A methionine on a loop of the target offers a greasy side chain amid a largely acidic site, which stretches from that loop across a strand to the face of a helix. The target is a DUF6894 family protein from Aureimonas sp. SK2, possibly a single domain of it, and the binder is a nanobody, numbered sequentially along its chain.

Target: MPRFFFHLFDGSEVVSDPEGMELAGLCEAKTEARADCRGFAVEELRSGRPFPIWSAVEICDGDGRVVHREWCRSLIPMTPIDHLRDPVAAEDAQRQAARGSRPGAGS

Starting nanobody: EVQLVESGGGLVQTGGSLRLSCTASGSIVVFRRMGWYRQVPGTQYELVAGISLTGRIKYEDSVKGRFTISRDNAKNTLYLQMNSLKPEDTGMYYCAGRRIGFEDKSWGQGTQVTVSS

In silico complex, binder last:
């Protein structure tokens, strides 16, 4: 079975998963990455930190290629307009409308 | 940081059973994979049983069918049910896991399992 690696992009840096998991395919890997995002988000909130909107789990194959990014914000079934209500985020989003995302502060 | 504390070890006769528990000081859902490891004196740690956050399980061949790993996320506890114990199962058993976003494993202090003939 192919091996997939689940690295964490914390908004600025990537923290490696040195072990990975042997999974039947990318579909199963996406399921694992979504669970990882959920676990990370839960811990950020329990620790008094903001929801990790700028974080993602990067799925890499055995050749080290990123084959998928599972953004933590995808756990929230919200419309894009919700993040525009933050005055700072709304201003930043307008300046960066072509890019769609901004690295957050890791903590 | 999350601390892991094992319990449930002890002395048992061949064919007996023990249930190990590993309680985390925080939420265990931050561990993408947790496991039970054992060390026989003078050897490296070996994985006995592992479980992922989604419930995917792996056992060492020598314990397959005899040991059962499980997790209770609500109690932040990892379990290892050990049945049909053999003297070769004797060793120090550790709970360990790697949190998402951390490269190093978090280890418990270990609990001794001794199986007499």

All structures and binding effects here are computed, and only experiment could confirm them. Each round makes one swap in the parent, the best design up to that point.

The first round tries G101→W in CDR3, and the variant, modelled with the target, seems no different as a binder. The glycine only grazes target L8 and V15, whereas the tryptophan lies against target F40 and E43. Binder K58 gains a salt bridge to target E22, and binder E103 meets target S16 with a backbone hydrogen bond. However, binder I100 loses F40, so the gains may be offset. Glycine stays.

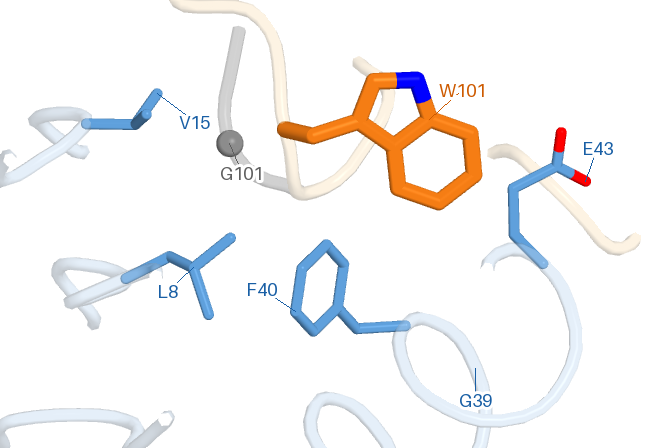
G101→W near target L8, V15, F40 and E43, with the old side chain in gray, the new one in orange and target residues in blue. The close-ups each come from a single predicted structure, whose polar contacts are dashed; the text follows the consensus of the predictions, so the two can differ.

With E103→S, also in CDR3, the nanobody is predicted to bind just as tightly. The glutamate brushes target V15 and S16, and the serine does likewise while also skimming P18. The charge seems to matter little, and the parent stands.

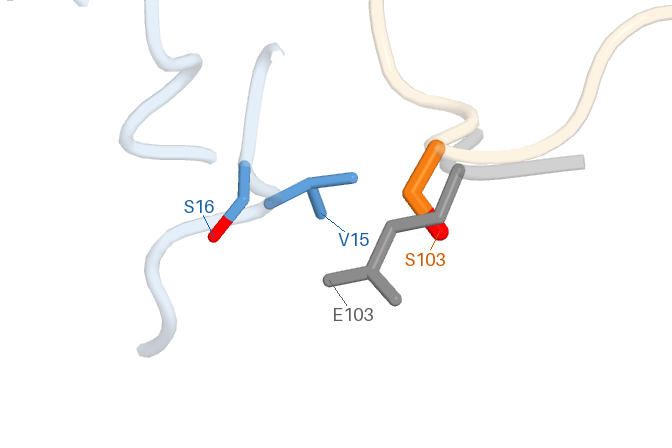
E103→S beside target V15 and S16.

The computed affinity with E103→P equals the parent's. Proline turns a glancing touch into real contact with target V15, a reasonable partner for its nonpolar ring, but this brings no evident benefit and is not kept.

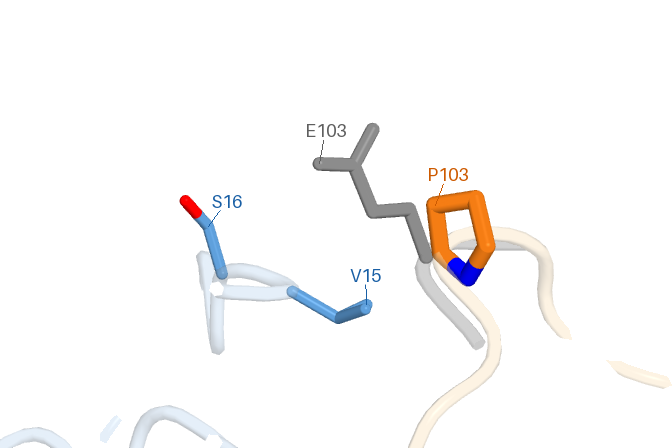
E103→P beside target V15 and S16.

The E103→I variant also models as an equivalent binder. Isoleucine reaches target V15 and S16 as faintly as glutamate does, although binder R99 picks up a salt bridge to target E43. Acidic, polar, cyclic and branched residues all fare alike, suggesting that position 103 is peripheral. Glutamate remains.

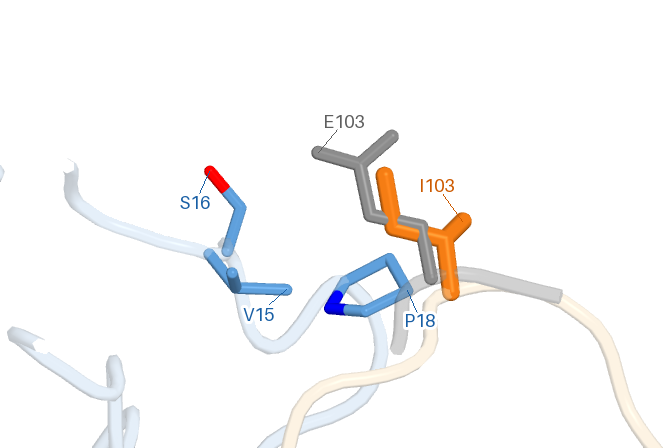
E103→I near target V15, S16 and P18.

With S27→W in CDR1, predicted binding is about as tight as before. Both side chains rest against target R46. An aromatic ring can stack on arginine, but the added bulk finds no further partner, and serine is retained.

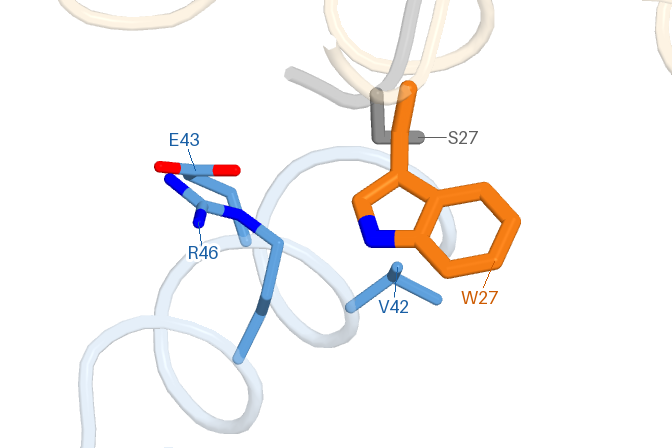
S27→W near target V42, E43 and R46.

The predicted affinity with I100→D in CDR3 trails the parent's. The isoleucine nestles against target L8, D36 and F40, while the aspartate variant cannot be placed reliably on the target. A carboxylate probably suffers both from the hydrophobic surroundings and from the like charge of D36. The swap is dropped.

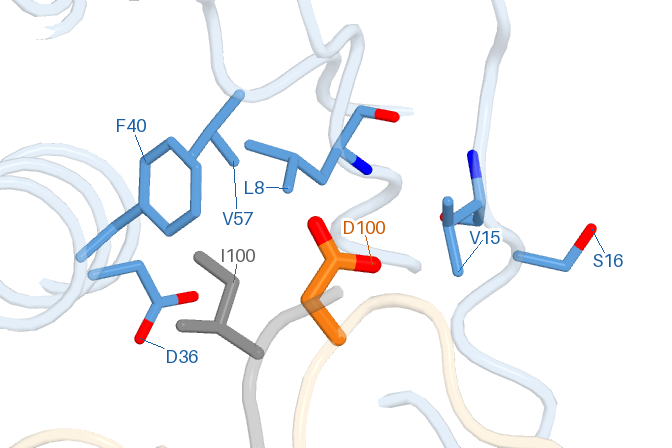
I100→D, laid onto the parent's pose, among target L8, V15, D36 and F40.

The R33→N variant, changed in CDR1, is modelled as binding no differently. Arginine leans on target M21, and the shorter asparagine only skims G20 and M21. In this parent, that lost contact appears to cost little. Arginine stays.

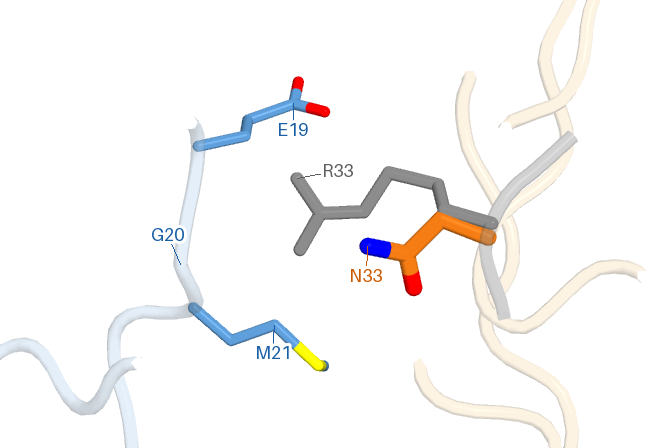
R33→N beside target E19, G20 and M21.

With I100→V, the nanobody is expected to hold the target just as tightly. Valine keeps the contacts with target L8, D36 and F40, while binder T54 and E103 settle against target T31 and S16, respectively. Hydrophobic character seems to count for more than one extra carbon. The parent is unchanged.

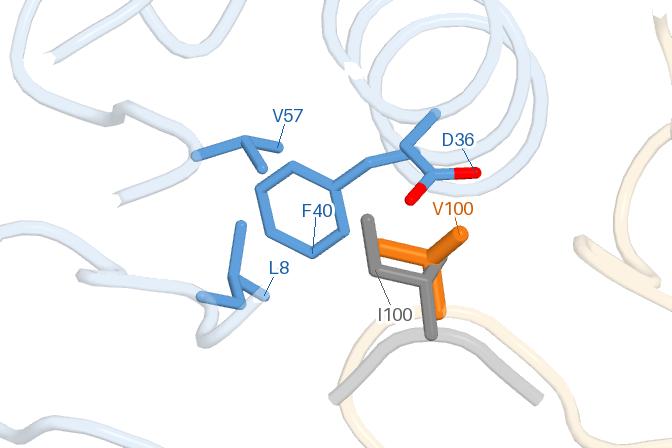
I100→V among target L8, D36, F40 and V57.

The computed affinity with T54→N in CDR2 exceeds the parent's. Threonine touches and hydrogen-bonds to target E32. Asparagine does both and also reaches A35, about a turn along the helix. Its longer polar side chain plausibly covers more of the helix while still satisfying the acid. This variant becomes the parent.

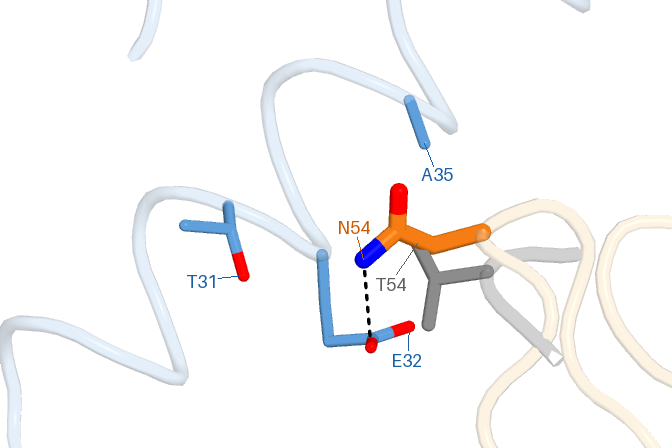
T54→N against target T31, E32 and A35.

The R56→T variant, also changed in CDR2, is modelled as a much stronger binder. Arginine lies across target M21, L23 and E32 and forms a salt bridge with E32. Threonine keeps M21 and hydrogen-bonds to E32 instead, while binder V30 loses target E43. The shrinking contacts do not explain so large a gain. Perhaps a compact hydroxyl serves E32 without the cost of immobilizing a long, flexible arginine. The new parent carries both N54 and T56.

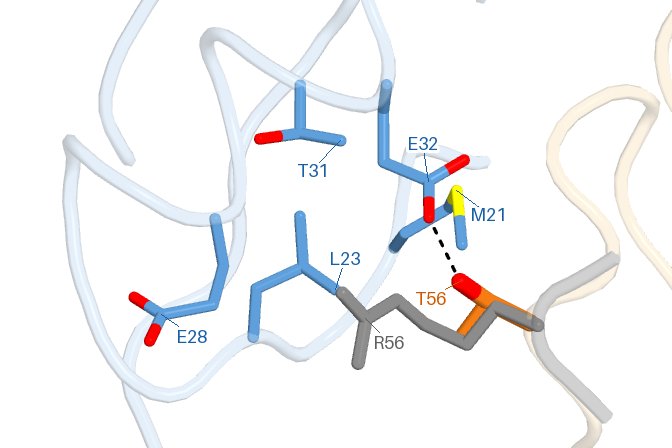
R56→T near target M21, L23 and E32.

With R33→I, the nanobody is predicted to bind far less tightly. In the current parent, this arginine forms a salt bridge with target D17 as well as touching M21, and the isoleucine variant has no dependable docking. Asparagine was tolerated, but in a parent without that bridge. Either the bridge now matters, or the position accepts polar residues and rejects a branched hydrophobe. Arginine is kept.

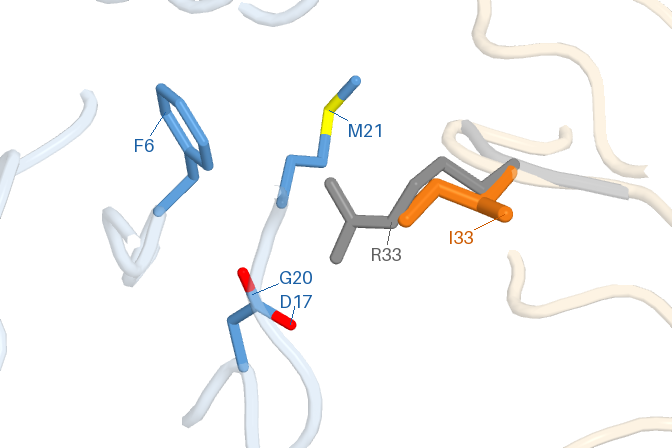
R33→I, laid onto the parent's pose, near target F6, D17, G20 and M21.

The predicted affinity with I28→N in CDR1 surpasses the parent's. Isoleucine has no consistent partner, whereas the asparagine sits against target E43 and hydrogen-bonds to it through the backbone. Binder V30 gains target G39 and binder R32 gains target F6, while binder I100 loses G39 and binder E103 loses its hydrogen bond to target S16. A polar residue may let CDR1 settle better along this charged stretch of helix. N28 joins the parent.

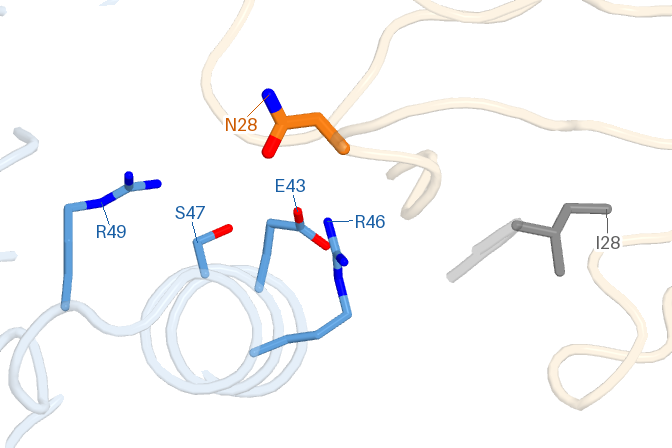
I28→N, with the old binder laid onto the new pose, near target E43, R46, S47 and R49.

The I100→L variant, in the modelled complex, seems no different in strength. Isoleucine now contacts target D36 and F40, and leucine keeps both and adds G39. As with valine, the exact aliphatic shape appears to matter little. Isoleucine stays.

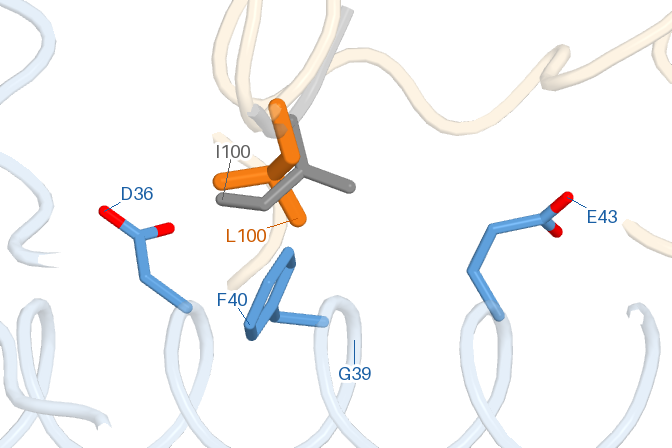
I100→L against target D36, G39, F40 and E43.

With S52→Y in CDR2, computed binding is far weaker. The serine tucks against target M21 and, in this parent, hydrogen-bonds to E32. The tyrosine variant finds no convincing position on the target. Its ring is probably too large for the space, and would carry the hydroxyl well past where serine holds it. The swap is discarded.

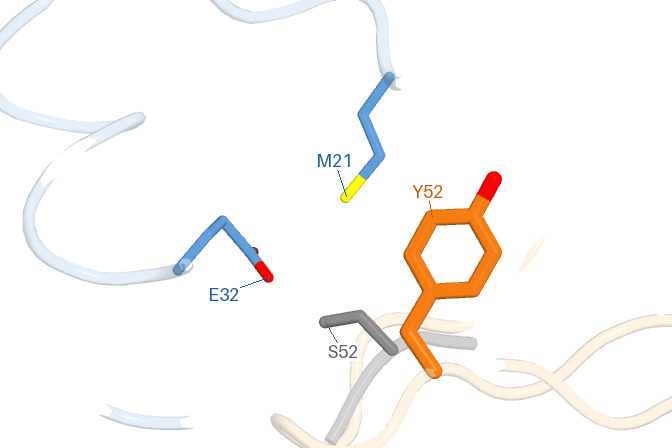
S52→Y beside target M21 and E32.

The expected affinity with V30→I in CDR1 matches the parent's. Valine touches target G39, while isoleucine meets V42 and E43 instead and binder I100 takes up G39. Contact seems to be redistributed along the helix with little net effect, and valine remains.

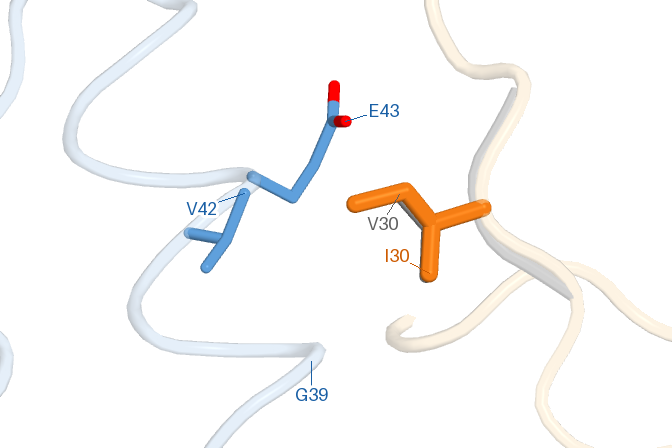
V30→I near target G39, V42 and E43.

The R32→M variant, changed in CDR1, models as a far weaker binder. Arginine lies against target F6 and D36, hydrogen-bonds to the F6 backbone and forms a salt bridge with D36. With methionine, no reliable complex emerges. It has similar reach but neither the charge nor the hydrogen-bond donors, which likely explains the loss. Arginine stays.

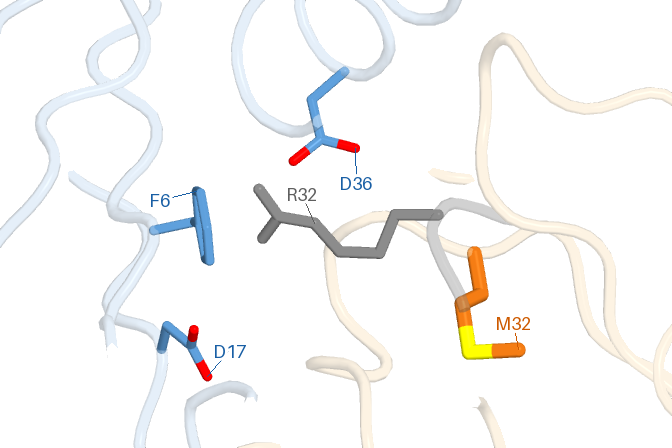
R32→M near target F6, D17 and D36.

The best design overall carries I28→N, T54→N and R56→T. It is predicted to bind far better than the starting nanobody, and its interface is modelled with confidence.

Final nanobody: EVQLVESGGGLVQTGGSLRLSCTASGSNVVFRRMGWYRQVPGTQYELVAGISLNGTIKYEDSVKGRFTISRDNAKNTLYLQMNSLKPEDTGMYYCAGRRIGFEDKSWGQGTQVTVSS

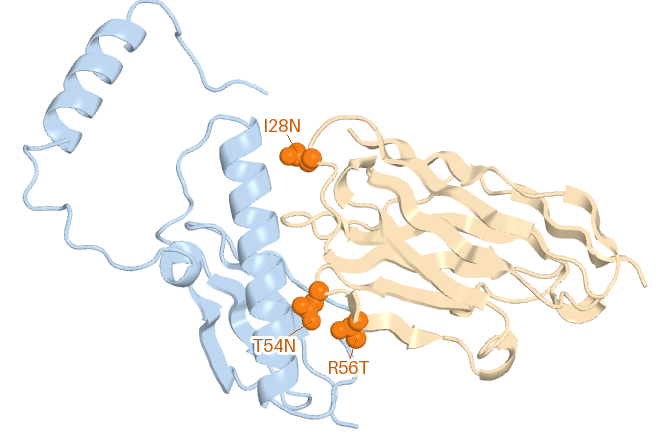
The final complex, with the target in pale blue, the binder in pale orange and the side chains that differ from the start as orange spheres.

For this target, the predictions favor a polar interface with a hydrophobic foothold. Binder position 32 wants arginine, linking target D36 to the F6 backbone. Position 100 wants an aliphatic residue against target F40, with isoleucine, valine and leucine performing comparably. Position 33 is safest as arginine, which reaches target D17 and M21. Around target M21, E32 and A35, compact polar side chains are favored: serine at binder 52, asparagine at 54 and threonine at 56, the source of the largest predicted gain. Asparagine at binder 28 suits target E43. Binder R98 and K105 pair with target E19, though their importance is untested, while positions 27, 30, 101 and 103 are indifferent to the swaps tried.

The predictions argue against an acid at binder 100, a bulky ring at 52, and hydrophobic replacements for the arginines at 32 and 33. Position 56 adds a caution: even on this acidic surface, a small neutral hydrogen-bond donor can be predicted to outperform a salt-bridging arginine.